The target is a thioredoxin family protein from Phyllobacteriaceae. The site is mostly loops, with an exposed tryptophan and tyrosine beside a cluster of charged side chains. The binder is a nanobody, numbered sequentially along its chain rather than by an antibody scheme.

Target sequence: MVTRVSRRELLKRSGAFAACALALPCGATASDVAPPPLVAVAEPVEAPAIDLADIEGNMHATADYRGKVVVVSFWAAWCAPCRRELPSLARLKRNLPFDRFAILAINLGDGPDRIRDFLSRIDHEGLVIVGDERTVLAKPWNVYGLPVSYAVDPAGQIRFSALGALEWDAATVRDQLFSLAV

Starting nanobody: QVQLQESGGGLVQAGGSLRLSCAASGRTFSFYMMGWFRKAPGKEREFVAAILPGDGSTYYADSVKGRFAFSRDNAKNTVYLQMNSLKPEDTAVYYCVALLFGSPDNLGAEYFDYWGQGTQVTVSS

Backbone model:
């Protein structure tokens, strides 16, 4: 029987090292602190407008999401890292309060049938899947690679970005998103 | 933002072969769907071939399927169209085209944001 007490006792000892790391003399330098998964945008700007239908035919506009933290995540069916990360976005969505948070998963370039075929093979439960078959959002959102995601605060300002795939349901990601909900 | 430069056109006898190249400037080449269109005098621009980002899946117009082979080299920011068994009907100006994040649902000419200057292919009978 493996007890969790020895792990907790190790964490208590590591707490002293964490306090040392916060004091910054030795192991507290850059090597012991992982960079945050979401990167703060130096100059927050108004999120570009979105006015597109999801794959169920419901319209979504960025103005509808004022008062919420919105994750806007861009993907395409051919994008292998996008396929790998979308399930973690679905898990994140299910763990967020729906009254304060939203996730828009925006497909670039694929038509509805291709989107549905792709989604039939992955966990996407709870995600709002918006189709942008004509890729009209790529340029205004400065999307030049995939996957790329942005966190938009309740006032509609872009506050974080992520270039490349993440494990979206990680606690560190959730904590960064919650920092915007206040 | 992307500039495309075609090469490899020319005059060839029916049944012959040519290899067109298209070099792309700019970053993120691997995220572009690349394609070829052609325009013969008195005809509309015609889709020839597309190659997707990602796994490089290819799509061809029925008129060239089995005769043309499209490939990409992301390290060199270049695509190649191998044209075999050429017919007089293949005579046209061939345009390299690009669309960031394109898919097989975006094969009409109106979707492509970037167009090369074109290279003439002439197939004599």
């Amino acid at each position: 029987m493996v007890t969790r007490v020895s792990r907790r006792e190790l964490l208590k000892r590591s707490g002293a090292f964490a306090a040392c790391a916060l004091a910054l003399p030795c192991g507290a330098t850059a090597s012991d602190v992982a960079p945050p998964p979401l990167v703060a945008v130096a100059e927050p700007v108004e999120a570009p407008a979105i006015d597109l239908a999801d794959i169920e035919g419901n319209m979504h506009a960025t103005a509808d999401y004022r008062g919420k933290v919105v994750v806007v995540s861009f993907w395409a069916a051919w994008c292998a890292p996008c396929r790998r990360e979308l399930p973690s976005l679905a898990r994140l969505k299910r763990n967020l309060p729906f009254d304060r948070f939203a996730i828009l998963a925006i497909n670039l370039g694929d038509g509805p049938d291709r989107i549905r075929d792709f989604l039939s093979r992955i966990d996407h439960e709870g995600l709002v899947i918006v189709g942008d078959e004509r890729t009209v959002l790529a340029k205004p959102w400065n999307v030049y690679g995939l996957p790329v995601s942005y966190a938009v605060d309740p006032a509609g300002q872009i506050r974080f970005s992520a270039l490349g795939a993440l494990e979206w349901d990680a606690a560190t990601v959730r904590d960064q998103l919650f920092s915007l909900a206040v | 933002q992307v500039q495309l430069q075609e090469s490899g056109g020319g005059l060839v006898q029916a049944g012959g072969s040519l290899r067109l190249s298209c070099a792309a400037s700019g970053r993120t080449f691997s995220f572009y769907m690349m394609g070829w269109f052609r325009k013969a005098p008195g005809k509309e621009r015609e889709f020839v071939a597309a190659i997707l980002p990602g796994d490089g899946s290819t799509y061809y117009a029925d008129s060239v399927k089995g005769r043309f082979a499209f490939s990409r080299d992301n390290a060199k920011n270049t695509v190649y169209l191998q044209m075999n068994s050429l017919k007089p009907e293949d005579t046209a100006v061939y345009y390299c085209v690009a669309l960031l994040f394109g898919s097989p649902d975006n094969l009409g000419a109106e979707y492509f944001d970037y167009w090369g200057q074109g290279t003439q292919v002439t197939v004599s009978s």

All structures and binding effects described here are computed predictions, not measurements.

Initially, the binder's CDR1 lies against target Trp78 and Tyr144, and CDR2 also meets Trp78. CDR3 covers a hydrophobic patch with Phe101, then runs along target Gly109 to Arg114, where binder Asp105 makes a salt bridge.

The first trial makes L52I in CDR2, where the leucine has no persistent target contact. The predicted effect is positive, and this becomes the running best. Ile52 only grazes target Trp78, so contacts explain little; its branching may help support the loop.

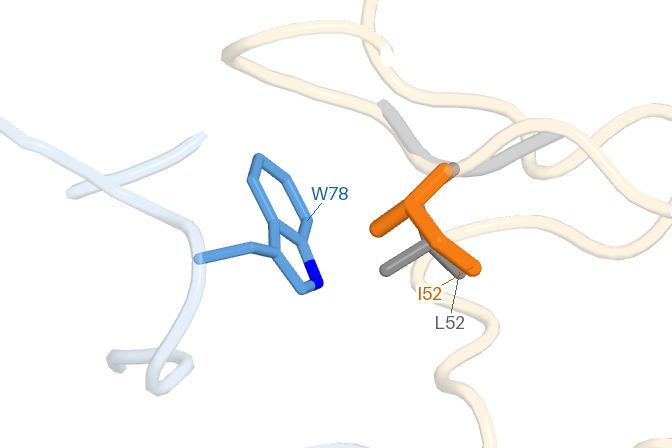
L52I beside target Trp78, with the old side chain gray, the new one orange and target residues blue. The close-ups each come from a single predicted structure, whose polar contacts are dashed; the text follows the consensus of the predictions, so the two can differ.

Trial 2 combines P53T, L100I and Y111L. Binder Pro53 rests on target Trp78, Leu100 brushes target Thr135, Val143 and Tyr144, and binder Tyr111 meets target Arg134. The predicted effect is strongly negative. No reliable binding orientation emerges, and no single mutation can be blamed.

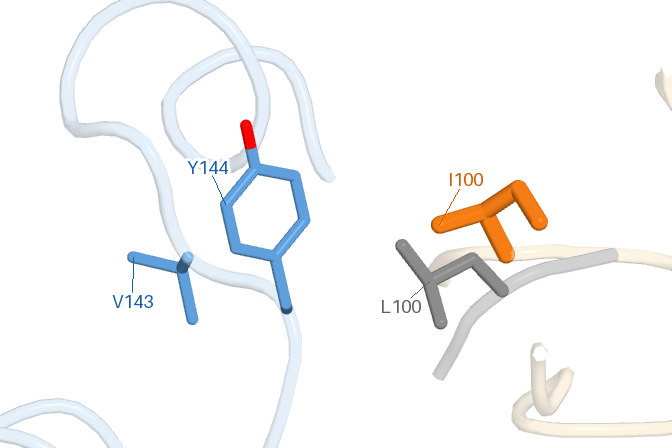
L100I overlaid on the earlier pose, with target Val143 and Tyr144.

Trial 3 tries S103Q, at a CDR3 serine that hydrogen-bonds to the target's Gly109 backbone and touches its Asp110. The result is a large negative predicted effect. The binder cannot be placed with confidence, perhaps because glutamine is too long for this close approach.

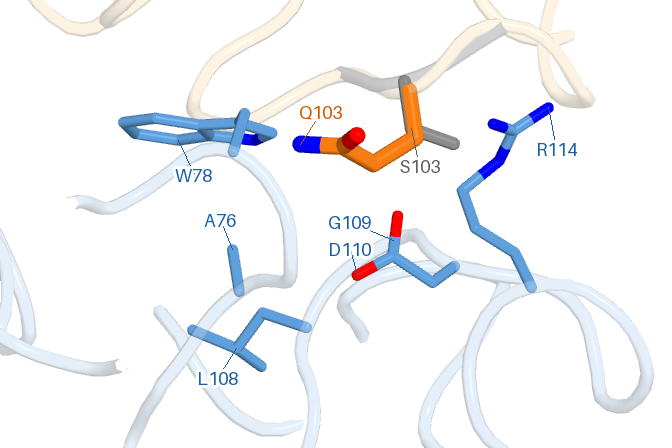
S103Q overlaid on the earlier pose, near target Gly109 and Asp110.

In trial 4, P104E replaces the proline lying against target Arg114. The predicted effect is sharply negative. Glutamate does form a salt bridge with that arginine, but binder Thr28 and Ser103 lose their packing against target Tyr144 and Asp110, respectively. Proline's rigidity probably matters more than an extra ion pair.

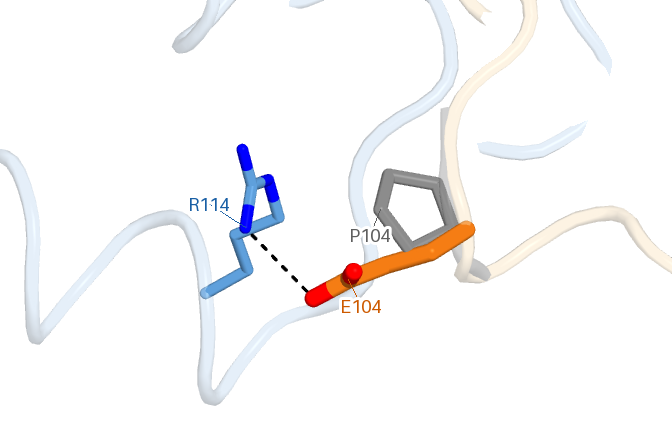
P104E with target Arg114.

Trial 5 introduces L99K at a CDR3 leucine with no lasting target contact. Its predicted effect is positive, so Lys99 joins the running best. The lysine lies against target Thr135 and hydrogen-bonds to it, plausibly adding an anchor. The pose shifts, and binder Ser103 and Asn106 trade hydrogen bonds to the target's Gly109 backbone for bonds to its Asp110 and Glu133.

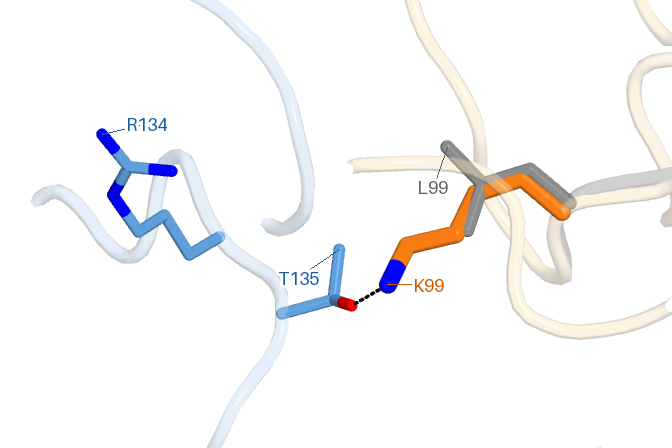
L99K with target Arg134 and Thr135.

Trial 6 brings together F31Y, G102Y and S103L. Binder Phe31 covers target Trp78, Gly145 and Leu146, Gly102 skims Trp78, and Ser103 touches target Gly109 and bonds to Asp110. The predicted effect is heavily negative. The complex has no dependable arrangement; added bulk or the loss of serine's hydroxyl could be responsible.

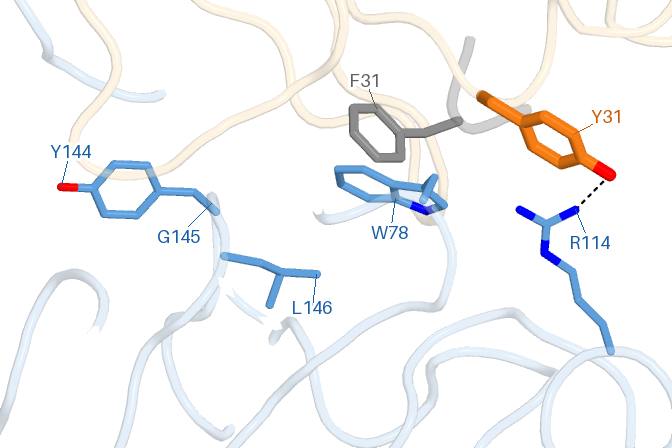
F31Y with target Trp78, Tyr144, Gly145 and Leu146.

Trial 7, F101V, shrinks the ring that contacts target Trp78, Leu108, Ala138 and Val143 through Leu146. A strongly negative predicted effect follows. Valine reaches only Trp78 and Leu108, the pose moves, and binder Phe31 loses target Leu146. The smaller side chain apparently leaves the hydrophobic patch underfilled.

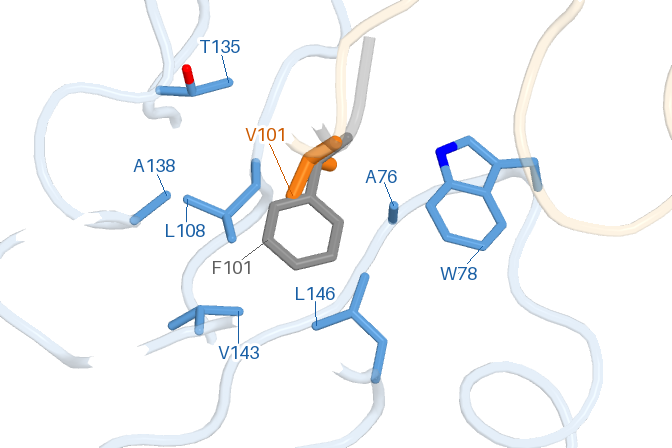
F101V among target Trp78, Leu108, Ala138, Val143 and Leu146.

Trial 8 makes T28G, F31S and N106Y. Binder Thr28 touches target Tyr144, Phe31 spans target Trp78, Gly145 and Leu146, and Asn106 hydrogen-bonds to target Glu133. Together their predicted effect is positive, and all three carry forward. In a shifted pose, Gly28 hardly meets Tyr144, but binder Arg27 now leans on it. Ser31 bonds to the Tyr144 backbone while still touching Trp78, and Tyr106 keeps the Glu133 bond and adds contact with target Gly111. Either loop could account for the gain.

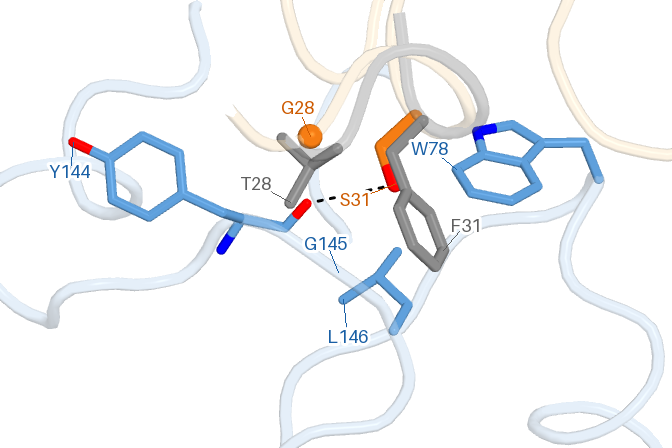
F31S and T28G with target Trp78, Tyr144, Gly145 and Leu146.

Trial 9 groups S30R, M33L and G54D. Binder Ser30 and Met33 have no regular target contact, while Gly54 just reaches target Trp78. Here the predicted effect is negative. Arg30 and Leu33 find no partner, and Asp54 presses against Trp78, possibly an awkward setting for a carboxylate.

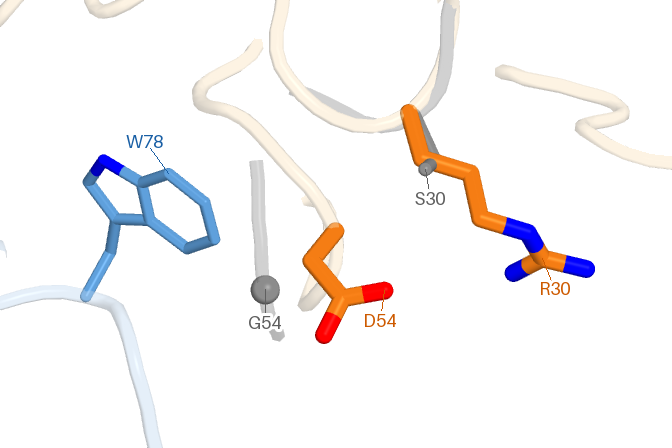
G54D and S30R with target Trp78.

Trial 10 applies F101I, P104A and Y106S to the CDR3 residues that meet, respectively, the target's hydrophobic patch, its Arg114, and its Gly111 and Glu133. The predicted effect is negative and large. The pose shifts, Ile101 misses target Ala138, Tyr144 and Gly145, and Ala104 and Ser106 make only glancing contacts. The combined loss of packing likely outweighs new contacts from binder Ser103 and Tyr111.

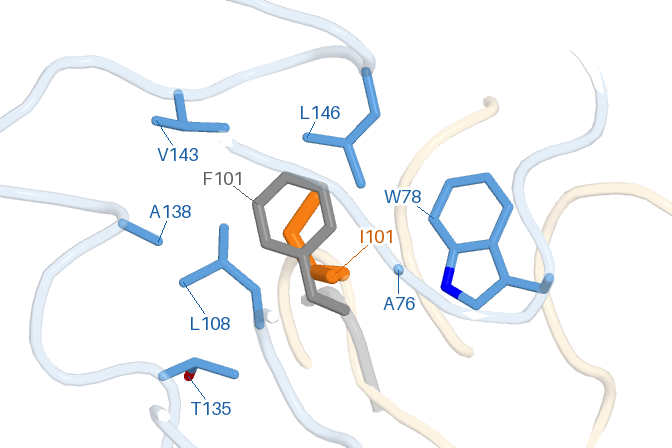
F101I among target Trp78, Leu108, Ala138, Val143 and Leu146.

Trial 11 tests I52Y, P53F and L100T. Binder Ile52 grazes target Trp78, Pro53 sits against it, and Leu100 rests on target Tyr144. The combination has a strongly negative predicted effect. No trustworthy pose results; the new rings may crowd Trp78, though the threonine could also contribute.

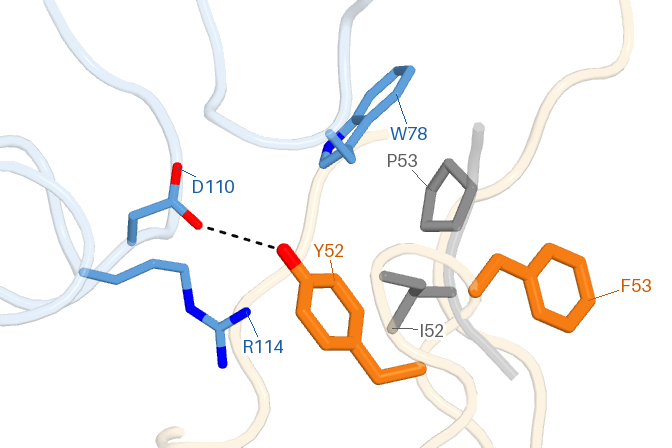
I52Y and P53F with target Trp78, Asp110 and Arg114.

In trial 12, P53K and P104F replace the prolines against target Trp78 and Arg114, while Y114R changes a binder tyrosine without steady target contact. The predicted effect is severely negative. The binder's placement becomes uncertain, conceivably because both loops lose a conformational restraint.

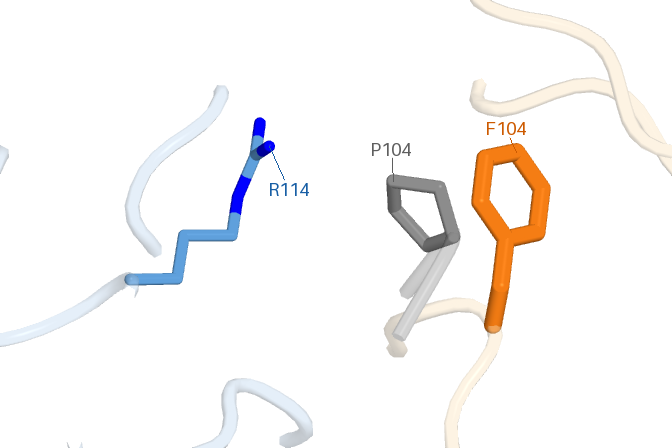
P104F with target Arg114.

Trial 13 makes K99L, exchanging the lysine bonded to target Thr135 for the original leucine. The predicted effect comes out negative. Leucine holds no stable target contact, supporting the idea that lysine's reach and polar tip help here.

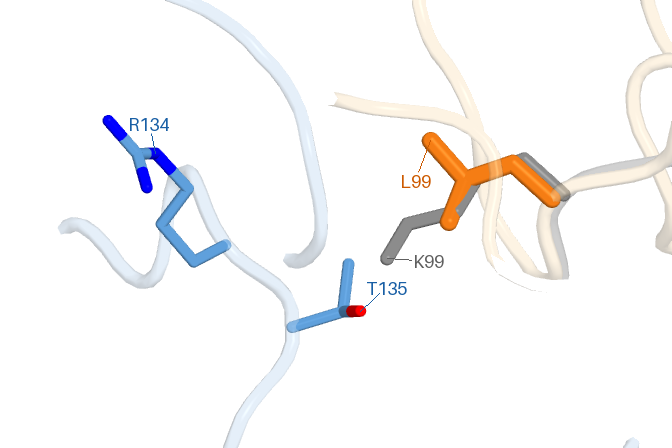
K99L with target Arg134 and Thr135.

Trial 14 takes G54D alone, at the glycine skimming target Trp78. Its predicted effect is negative. Aspartate again lies against the ring, where partly burying a charge, or losing glycine's backbone freedom, may be costly. This mutation could be enough to explain trial 9.

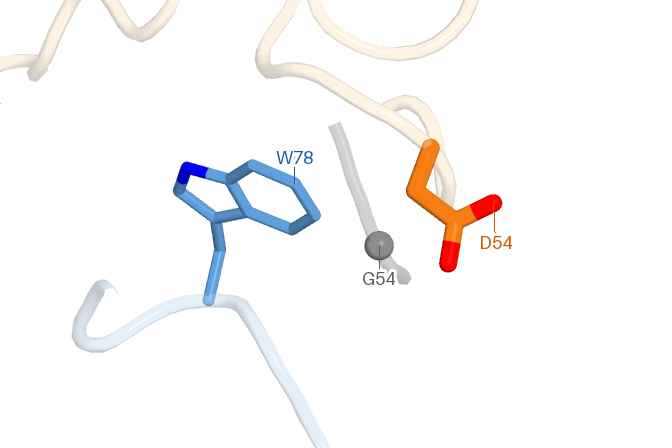
G54D with target Trp78.

Trial 15 isolates S30R, at a CDR1 serine with no consistent target partner. The predicted effect is essentially neutral, and the running best stays. Arginine also finds no partner, suggesting that this position lies outside the interface.

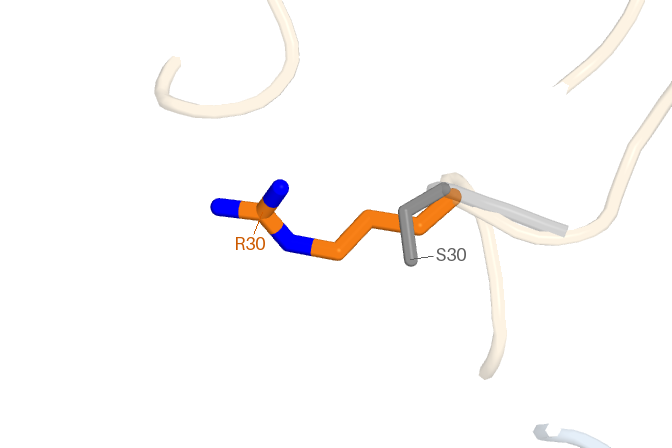
S30R, with no target residue close enough to be drawn.

Trial 16 puts P53V in place of the proline against target Trp78. The predicted effect is about neutral, so proline is retained. Valine loses that contact and binder Phe101 loses target Gly145, but binder Ile52 and Asp55 settle against Trp78, apparently compensating.

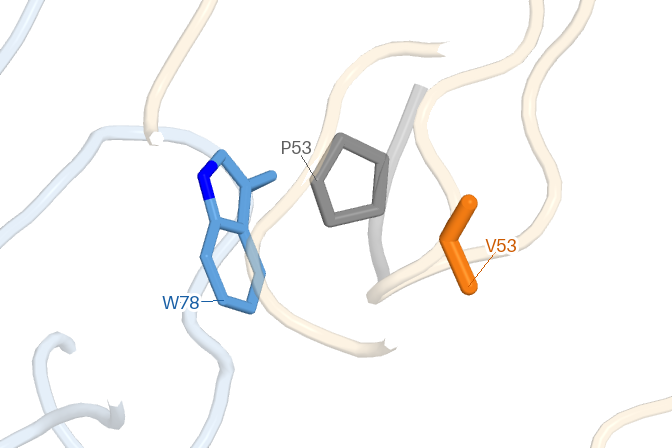
P53V with target Trp78.

Trial 17 combines S31F, P53G and G54E. All three old residues touch target Trp78, Gly54 only lightly, and Ser31 also bonds to the target's Tyr144 backbone. The predicted effect is strongly negative. Phe31 regains target Gly145 and Leu146 but lacks that bond, Gly53 leaves Trp78, and Glu54 lies against it. An acid at 54 is again suspect, though not isolated here.

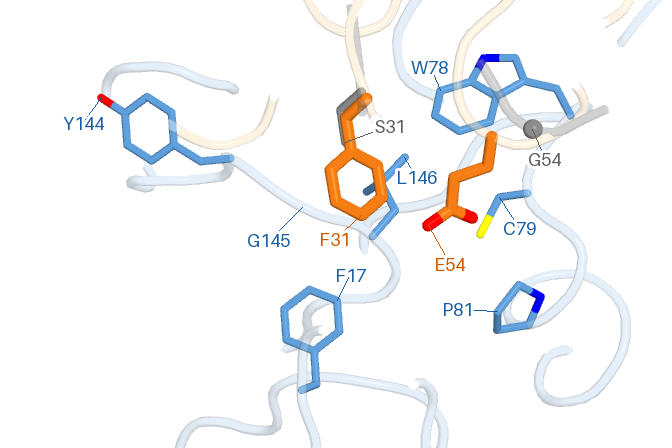
S31F and G54E with target Trp78, Tyr144, Gly145 and Leu146.

Trial 18 makes L100N, at the leucine resting on target Tyr144. This gives a negative predicted effect. Asparagine loses the tyrosine and merely brushes target Thr135 and Val143, probably because a short polar group covers an aromatic ring poorly.

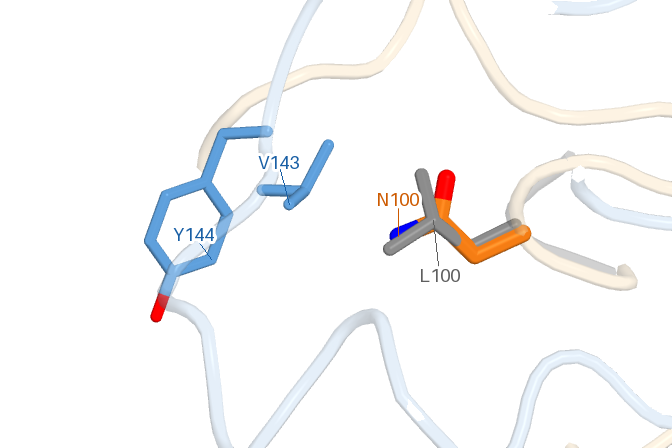
L100N with target Val143 and Tyr144.

The best design overall comes from trial 8 and carries T28G, F31S, L52I, L99K and N106Y. Its interface is confidently modelled, and its predicted effect relative to the start is strongly positive.

Final nanobody: QVQLQESGGGLVQAGGSLRLSCAASGRGFSSYMMGWFRKAPGKEREFVAAIIPGDGSTYYADSVKGRFAFSRDNAKNTVYLQMNSLKPEDTAVYYCVAKLFGSPDYLGAEYFDYWGQGTQVTVSS

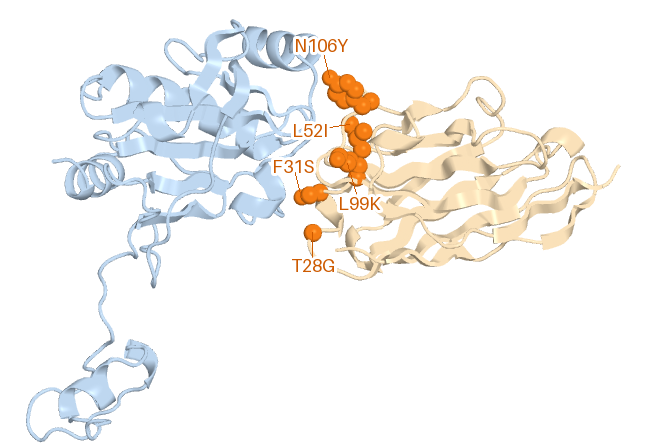
The final complex, with the target pale blue, the binder pale orange and side chains that differ from the start as orange spheres.

Against this target, the predictions favor an interface carried mainly by CDR3. Binder position 101 needs a large hydrophobic ring to span target Trp78, Leu108 and Val143 through Leu146, with leucine at 100 against target Tyr144 and lysine at 99 reaching target Thr135. Along the charged edge, they favor a small hydroxyl side chain at binder 103 and proline at 104. Binder Asp105 pairs with target Arg114, though it is never varied. Gly28, Ser31 and Tyr106 are favored as a set, offering hydrogen bonds to the target's Tyr144 backbone and Glu133. In CDR2, isoleucine is preferred to leucine at 52, and 53 accepts proline or valine.

The predictions argue against shrinking binder 101, enlarging 103, putting asparagine at 100, or placing an acid at 54 or 104, even where it gains a salt bridge.